# Designing an antibody Fv against an Hpt domain protein

The surface this antibody comes to cover is mostly helical, with nonpolar side chains and small alanines lying among charged residues. It belongs to an Hpt domain-containing protein from Alphaproteobacteria.

Target sequence: MTERPDQAGRGKGKKMLTNGRTKRRQASKTEAADPAIFDRAQLHQYTAGNGALERELIGLFLGQFAPIRAQLDAAQSGDDWKFAAHTLKGSARSIGAPKIAALAERLETMGYPGPKRRKQAILSELDRAMAAFAMEAEKVVG

Starting Fv: VH: EVQLQQSGAEVVRSGASVKLSCTASGFTSTFYIIHWVKQRPEKGLEWIGAIAPSFGYTEYVPKFQGKATMTADTSSNTAYLQLSSLTSEDTAVYYCNARDLTSKDGSDYWGQGTLVTVSA VL: DIVMTQSQKFMSTSVGDRVSITCKASQNVGSALAWYQQKPGQSPKLMIYFASSRYTGVPDRFTGSGSGTDFTLTISNMQSEDLADYFCQQSYGSPFTFGAGTKLELK

Structure prediction before any mutation:
């Protein structure tokens, strides 16, 4: 459990990745927890514990990100935008990347062309989340 | 084809710092991760940490925080490992290792290693 | 840290032999286990990943087996070019950790 999938405040697990200051919880009555970068249990469930399959699926997901990201950049219609965002969201949910799925959902609901500043902020956060996911996934499958 | 070229051997004084480089070529994905690994004959291999160069994301093993600093320059596709406050315990061969998780096999590549010798 | 133990530091062998190298993890690492080969003056080479998958170019005589805490690398029909240091590495938990190695030597 030391890494408990969790890292969701259980078991105190240690905060191994220190990229700055400790986060402060927002005072919200039903504050939603920040989605995890990698939910290993979700992936494990999908693969029935088949580690070779887990590795293959992660590789496919990461490999498909660049084309999907380019589709978002090059979108010329609401349909193009929605298709790319929806595809990313579904793939991210399946692979156990709830943070990425949440970002994709925000892109999907924002619509096309959407406010330029907000779009770029979400895309930048998406890029960072993908890098973080790759690092976490490597620890598990590779 | 992917290749990792590391900088040459270093002889440095105790207390000084050294900066090692690892230049990558041939990657087709932005999601490669560079790992740094320390090897001493009697202590084996120790993982120092990893950097995702395209994004600047780093992770360090706690014992190496403060000792090691990893950076990258995407314009030259070069990752760096700086070691500070050197002691005899830092004498080792340092490898960079890259993995490309987008490939089926996880594509595992190693640089040739850089020997760092810390003199009293 | 997850400790990886290779109980035999040296193994004497002959060309044609079947050799088994073992590795024990201090906790369950699933199948997140790799085997590396290293020859003097060279960087490590990945042989087996994910406990049992052969890396590209690795001859069929190398077989990885095991899961959880007990893992084995088996070399059937050992060849002279297989004389090397072999070590396991877990990637289940941070930090990644390595066994101390098992060196194959000729009898």
């Amino acid at each position: 459990m030391t890494e408990r999938p969790d890292q969701a405040g259980r078991g105190k697990g240690k905060k191994m990745l220190t990229n700055g200051r400790t986060k402060r919880r927002q005072a919200s009555k039903t504050e939603a927890a920040d989605p995890a970068i990698f939910d290993r249990a979700q992936l494990h469930q999908y693969t029935a514990g088949n580690g070779a399959l887990e590795r293959e699926l992660i590789g496919l997901f990461l490999g498909q990100f660049a084309p999907i990201r380019a589709q978002l950049d090059a979108a010329q219609s609401g349909d193009d935008w929605k298709f790319a965002a929806h595809t990313l969201k579904g793939s991210a949910r399946s692979i156990g990347a709830p943070k990425i799925a949440a970002l994709a959902e925000r892109l999907e609901t924002m619509g096309y062309p959407g406010p330029k500043r907000r779009k770029q902020a979400i895309l930048s956060e998406l890029d960072r989340a993908m890098a973080a996911f790759a690092m976490e996934a490597e620890k598990v499958v590779g | 084809e992917v290749q990792l070229q590391q900088s040459g051997a270093e002889v440095v004084r105790s207390g000084a710092s050294v900066k090692l480089s690892c230049t990558a070529s041939g990657f087709t994905s932005t999601f490669y991760i560079i790992h740094w690994v320390k090897q001493r004959p009697e202590k084996g291999l120790e993982w120092i940490g990893a950097i995702a160069p395209s994004f600047g994301y780093t992770e360090y093993v706690p014992k190496f925080q403060g000792k090691a600093t990893m950076t990258a320059d995407t314009s030259s596709n070069t990752a760096y490992l700086q070691l500070s406050s050197l002691t005899s315990e830092d004498t080792a061969v340092y490898y960079c290792n890259a993995r490309d998780l987008t490939s089926k096999d996880g594509s595992d590549y190693w640089g040739q290693g850089t020997l760092v010798t810390v003199s009293a | 840290d997850i400790v990886m133990t290779q109980s035999q530091k040296f193994m004497s062998t002959s060309v044609g032999d079947r050799v088994s190298i073992t590795c024990k993890a201090s906790q369950n690492v699933g199948s997140a286990l790799a085997w590396y080969q290293q020859k003097p003056g060279q960087s490590p080479k990945l042989m087996i990943y994910f406990a049992s998958s052969r890396y590209t170019g690795v001859p069929d005589r190398f077989t990885g087996s095991g899961s959880g805490t007990d893992f084995t690398l088996t070399i059937s029909n050992m060849q002279s070019e297989d004389l090397a240091d072999y070590f396991c590495q877990q990637s289940y938990g941070s930090p990644f950790t390595f066994g101390a190695g098992t060196k194959l030597e000729l009898k």

None of these binders was made or assayed, so every structure and outcome is a computed prediction. Binder residues carry H: for the heavy chain or L: for the light chain, and target residues have no prefix. Numbering is sequential along each chain and follows no antibody scheme. Each round is compared with the working design, the best one up to that point.

## Round 1: L:S91W

Q: The starting Fv has no reliable pose, so the contacts of L:S91 in CDR-L3 are unknown. What does tryptophan do here?

A: It is predicted to be harmful and is dropped. The pose remains uncertain, leaving no contacts to explain the loss.

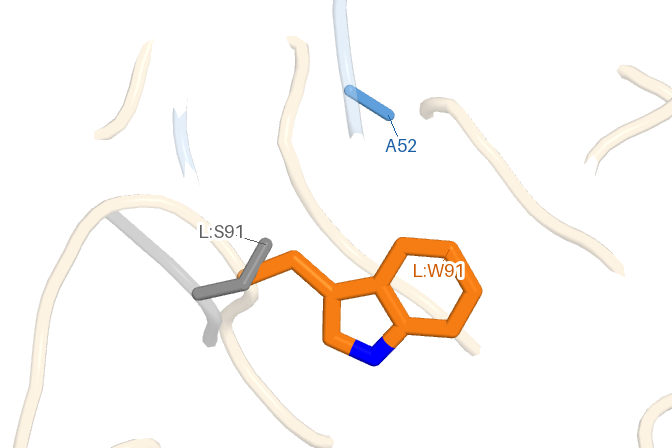
L:S91W near target A52, with the old binder laid onto the new pose, the old side chain gray, the new one orange and the target blue. Dashes in these pictures mark polar contacts in a single prediction; the text goes by what most predictions agree on, which may be fewer bonds.

## Round 2: L:S91D

Q: What if the same serine becomes a small, negatively charged aspartate?

A: This underperforms in silico, and serine stays. Again there is no dependable pose to offer a reason.

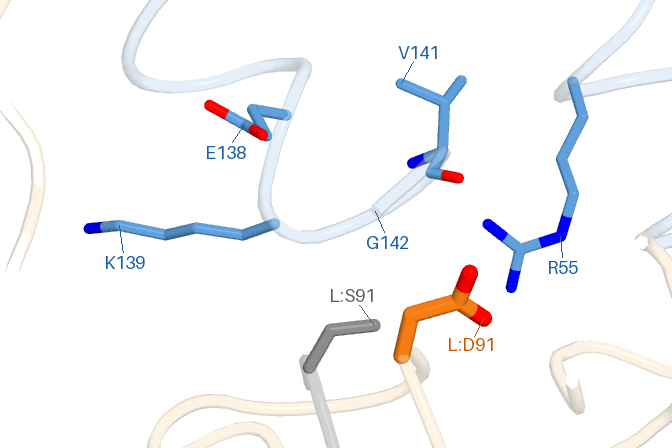
L:S91D with target R55, E138, K139, V141 and G142.

## Round 3: H:A52L

Q: H:A52 in CDR-H2 also has no known partners. How does the larger leucine fare?

A: It brings a large predicted gain and enters the working design. A well-defined pose appears, with H:L52 against A131 and M135. Leucine probably reaches a nonpolar patch that alanine is too short to cover.

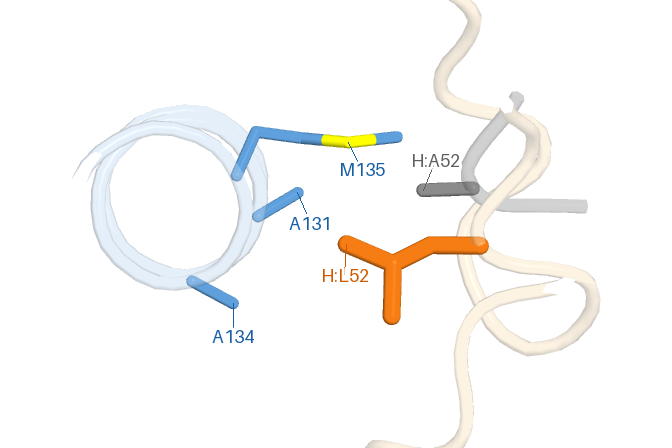
H:A52L with target A131, A134 and M135.

## Round 4: H:I33V

Q: H:I33 in CDR-H1 rests against M135 and E138. What follows from trimming it to valine?

A: The swap is predicted to be helpful and is kept. H:V33 holds on to M135 but no longer reaches E138. Removing a carbon may ease crowding while preserving the branched, nonpolar shape.

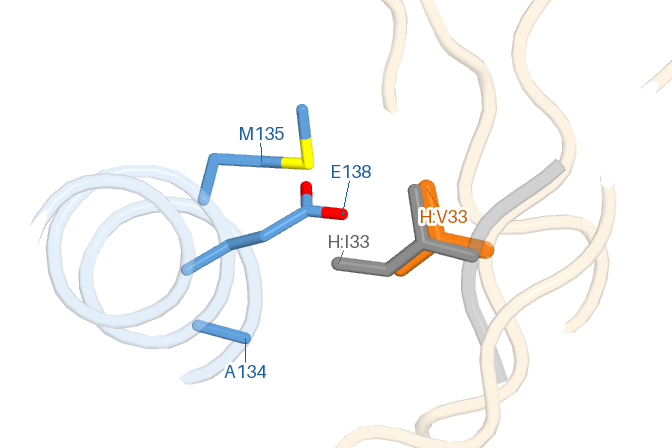
H:I33V with target A134, M135 and E138.

## Round 5: H:H35Y and H:E59L

Q: H:H35 in CDR-H1 hydrogen-bonds to E138, while H:E59 in CDR-H2 touches M135 and forms a salt bridge with K139. What happens with tyrosine and leucine in their places?

A: The predicted loss is large, and both swaps are discarded. The pose becomes uncertain. Leucine cannot form the salt bridge, and tyrosine may be too long to copy histidine's hydrogen bond, but their effects cannot be separated.

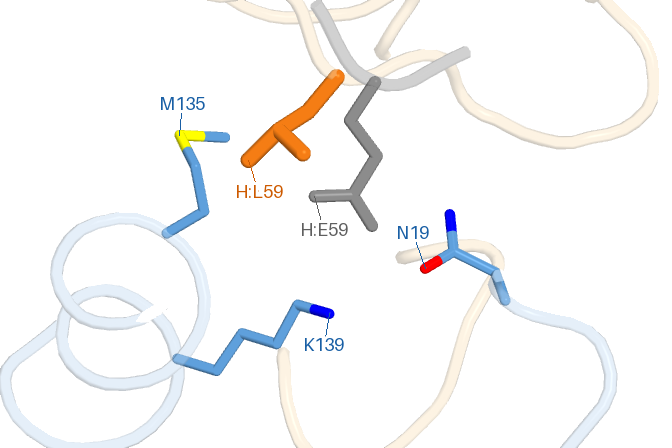
H:E59L laid onto the earlier pose, with target N19, M135 and K139.

## Round 6: H:F55Q

Q: The ring of H:F55 in CDR-H2 lies against F65, D127 and A131. How does glutamine compare?

A: It underperforms badly in silico, so phenylalanine stays. The Fv no longer has a clear placement. A flexible polar amide is probably a poor substitute for a flat, nonpolar ring beside F65.

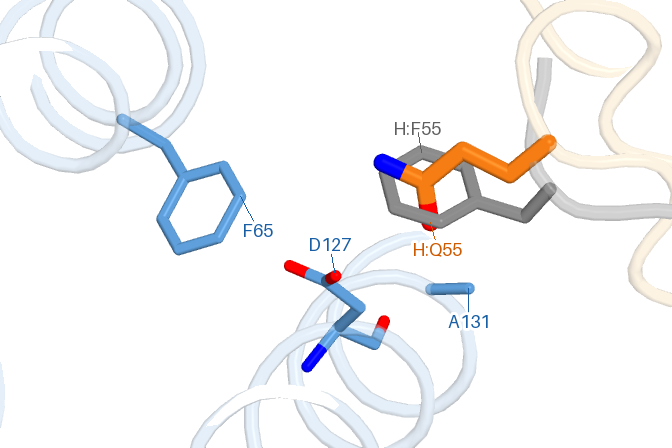
H:F55Q with target F65, D127 and A131.

## Round 7: H:L101K and L:S94M

Q: H:L101 in CDR-H3 contacts A134 and E138, and L:S94 in CDR-L3 contacts K139. What do lysine and methionine bring?

A: Together they are predicted to be very harmful, and neither is kept. No trustworthy pose remains. Although lysine could in principle pair with E138, its charge may end up buried against A134. The methionine could also be responsible.

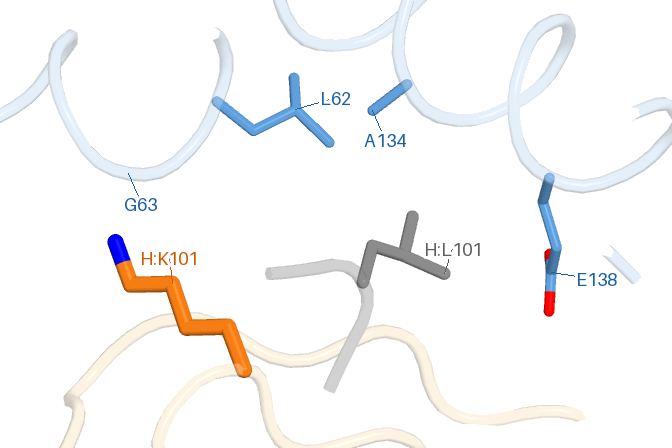
H:L101K laid onto the earlier pose, with target L62, G63, A134 and E138.

## Round 8: H:T102L and L:S91E

Q: H:T102 in CDR-H3 leans on L62, while L:S91 only grazes K139, V140 and G142. How do leucine and glutamate fare?

A: The pair gives a large predicted loss and is set aside. With the pose unresolved, the cause is unclear. Leucine may crowd the helix around L62, or glutamate may sit poorly near the target's C-terminus.

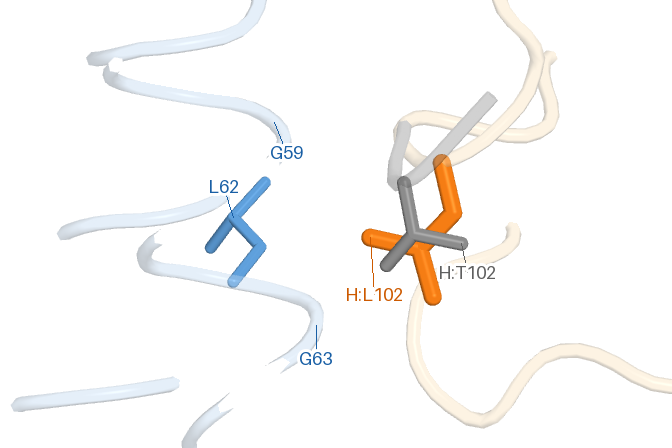
H:T102L with target G59, L62 and G63.

## Round 9: L:Y49F

Q: The framework residue L:Y49 lies against R55. What does removing its hydroxyl do?

A: The swap is predicted to be harmless but offers no clear gain, so tyrosine stays. L:F49 still meets R55, suggesting that the ring is enough for this contact.

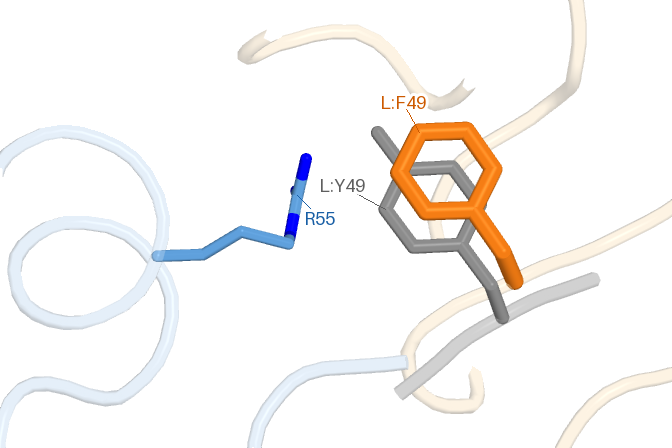
L:Y49F with target R55.

## Round 10: H:F31I and H:T102L

Q: H:F31 in CDR-H1 nestles among L62, F65, M130 and A134, and H:T102 also touches L62. What if they become isoleucine and leucine?

A: The variant underperforms by a wide margin in silico and is dropped. Its placement is unreliable. Isoleucine may fill the nonpolar patch less well than a ring. However, H:T102L was also part of the loss in round 8, so H:F31I cannot be singled out.

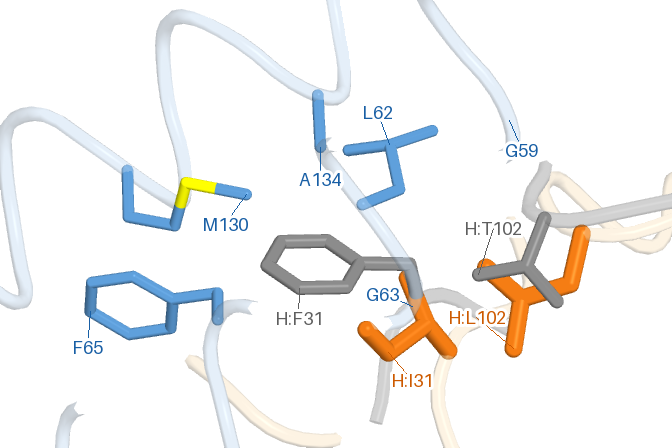
H:F31I and H:T102L with target G59, L62, G63, F65, M130 and A134.

## Round 11: H:F31W

Q: How does a larger ring fare where H:F31 meets L62, F65, M130 and A134?

A: It is predicted to be neutral, and the working design keeps phenylalanine. H:W31 touches the same residues and adds a hydrogen bond to the L62 backbone. The pose shifts, moving H:T102 from L62 to G59. The site seems to accept either ring, and the rearrangement may offset the new bond.

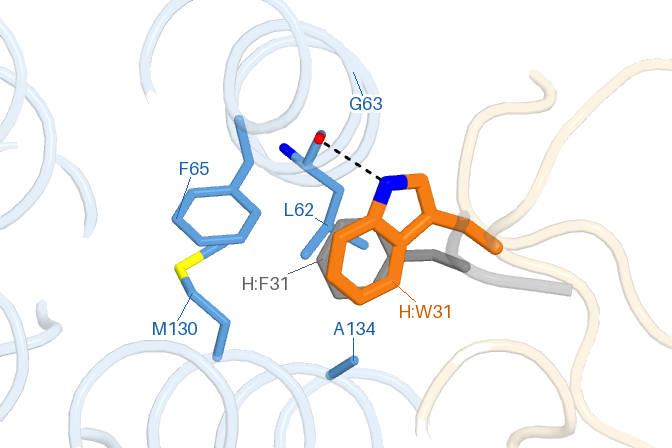
H:F31W with target L62, G63, F65, M130 and A134.

## Round 12: H:L101P

Q: H:L101 sits against A134 and E138. What does proline do at this point in CDR-H3?

A: A large predicted loss follows, and leucine stays. The variant has no settled pose. Proline shortens the side chain's reach and restricts the backbone, so it may both remove packing and distort the loop.

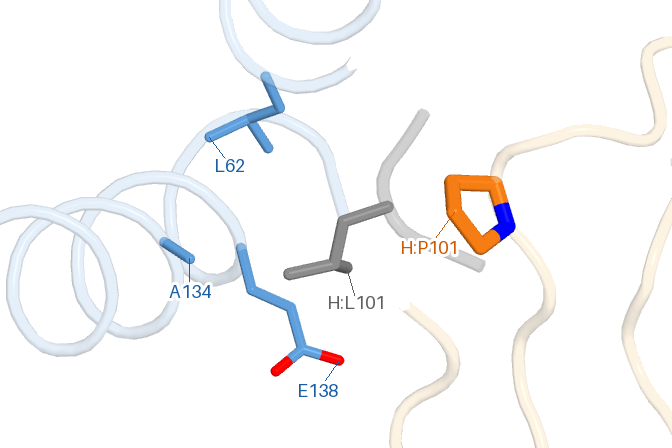
H:L101P laid onto the earlier pose, with target L62, A134 and E138.

## Round 13: H:L52N and L:Y49D

Q: H:L52 covers A131 and M135, and L:Y49 meets R55. How do asparagine and aspartate compare?

A: The pair is predicted to be very harmful and is rejected. The pose is no longer well defined. Asparagine likely gives up the nonpolar packing gained in round 3, and aspartate may not make up for the lost ring even beside a positive arginine. Neither swap is tried alone.

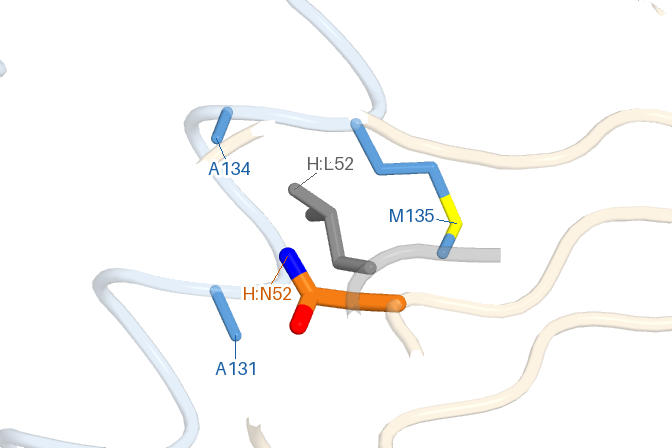
H:L52N with target A131, A134 and M135.

## Round 14: H:V33L and L:Y92L

Q: H:V33 touches M135, and L:Y92 in CDR-L3 makes a backbone hydrogen bond with R40. What if both become leucine?

A: The variant strongly underperforms in silico and is not carried forward. Its contacts cannot be read reliably. Crowding by H:L33 would fit the preference for valine over isoleucine, though losing the tyrosine could also unsettle CDR-L3.

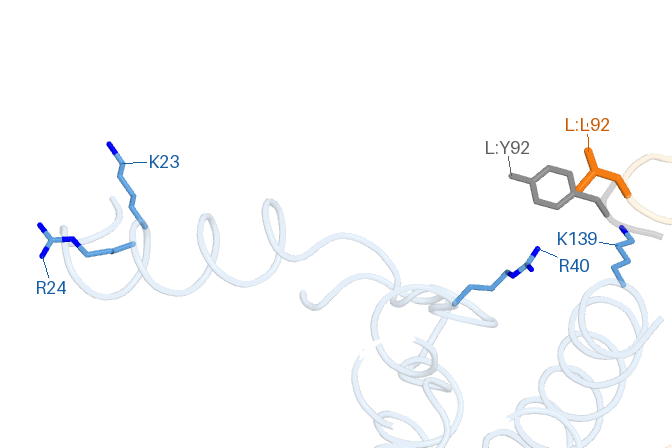
L:Y92L with target K23, R24, R40 and K139.

## Round 15: H:G106K and L:F96W

Q: H:G106 in CDR-H3 just brushes R55, and L:F96 in CDR-L3 rests on K139. What do lysine and tryptophan bring?

A: The pair outperforms the working design in silico, and both swaps are adopted. H:K106 hydrogen-bonds to the G142 backbone, while L:W96 spans E138 and K139. The pose shifts, bringing H:V33 against E138. The longer donor and broader ring may secure the target's C-terminal end, but their separate shares are unknown.

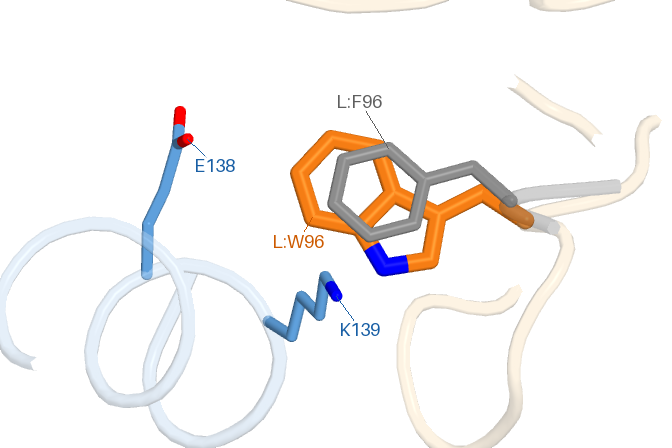
L:F96W with target E138 and K139.

## Round 16: H:L101P

Q: In the updated working design, H:L101 reaches L62 as well as A134 and E138. How does proline fare in this setting?

A: The predicted loss is again large, and leucine is retained. This time a shifted pose can be read: H:P101 keeps only L62, and H:F55 leaves F65, although H:R99 gains packing against E138. This supports the inference that leucine's reach toward A134 and E138 helps seat the neighbouring loops.

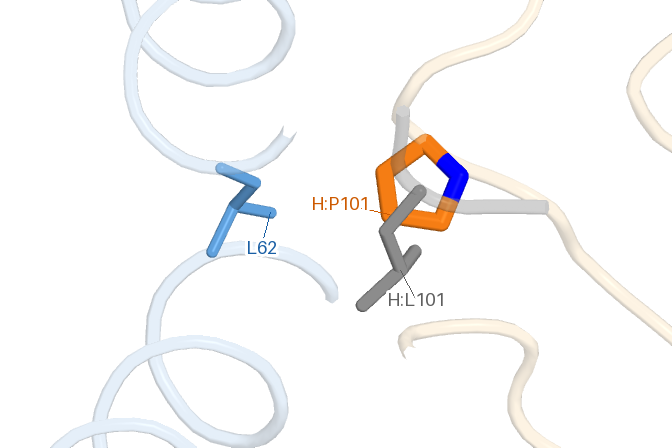
H:L101P with target L62, the old binder laid onto the new pose.

## The resulting design

The best design overall comes from round 15 and carries H:I33V, H:A52L, H:G106K and L:F96W. It shows a large predicted gain over the start and has a confidently modelled interface.

Final Fv: VH: EVQLQQSGAEVVRSGASVKLSCTASGFTSTFYVIHWVKQRPEKGLEWIGAILPSFGYTEYVPKFQGKATMTADTSSNTAYLQLSSLTSEDTAVYYCNARDLTSKDKSDYWGQGTLVTVSA VL: DIVMTQSQKFMSTSVGDRVSITCKASQNVGSALAWYQQKPGQSPKLMIYFASSRYTGVPDRFTGSGSGTDFTLTISNMQSEDLADYFCQQSYGSPWTFGAGTKLELK

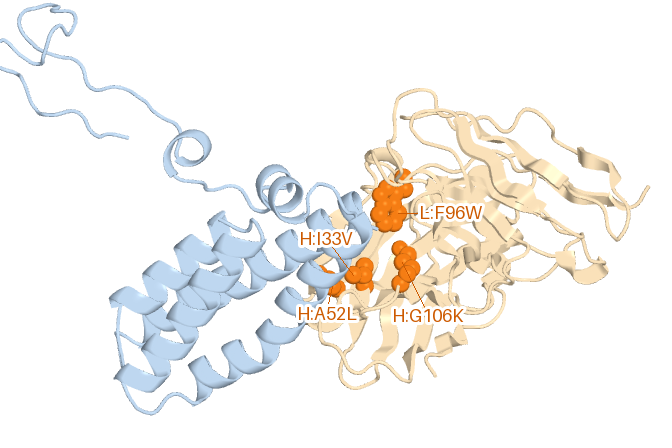
The whole final complex, with the target pale blue, the binder pale orange and the side chains that differ from the start as orange spheres.

## What this target wants

The predictions favor well-fitted nonpolar side chains over the patch formed by L62, F65, M130, A131, A134 and M135. The clearest evidence comes from single swaps, which support leucine at H:52 and H:101, phenylalanine at H:55 and a compact valine at H:33. At H:31, phenylalanine and tryptophan serve about equally.

Around that patch, the modelled interface uses polar partners: H:H35 and H:R99 for E138, and H:E59 for K139. The predictions also favor H:K106 and L:W96, as a pair, near the target's C-terminus.

They argue against proline at H:101, glutamine at H:55, and tryptophan or aspartate at L:91. More tentatively, since these swaps came in pairs, they discourage polar or charged residues at H:52 and H:101, leucine at H:33 or H:102, losing the ring at H:31, and replacing H:H35 and H:E59.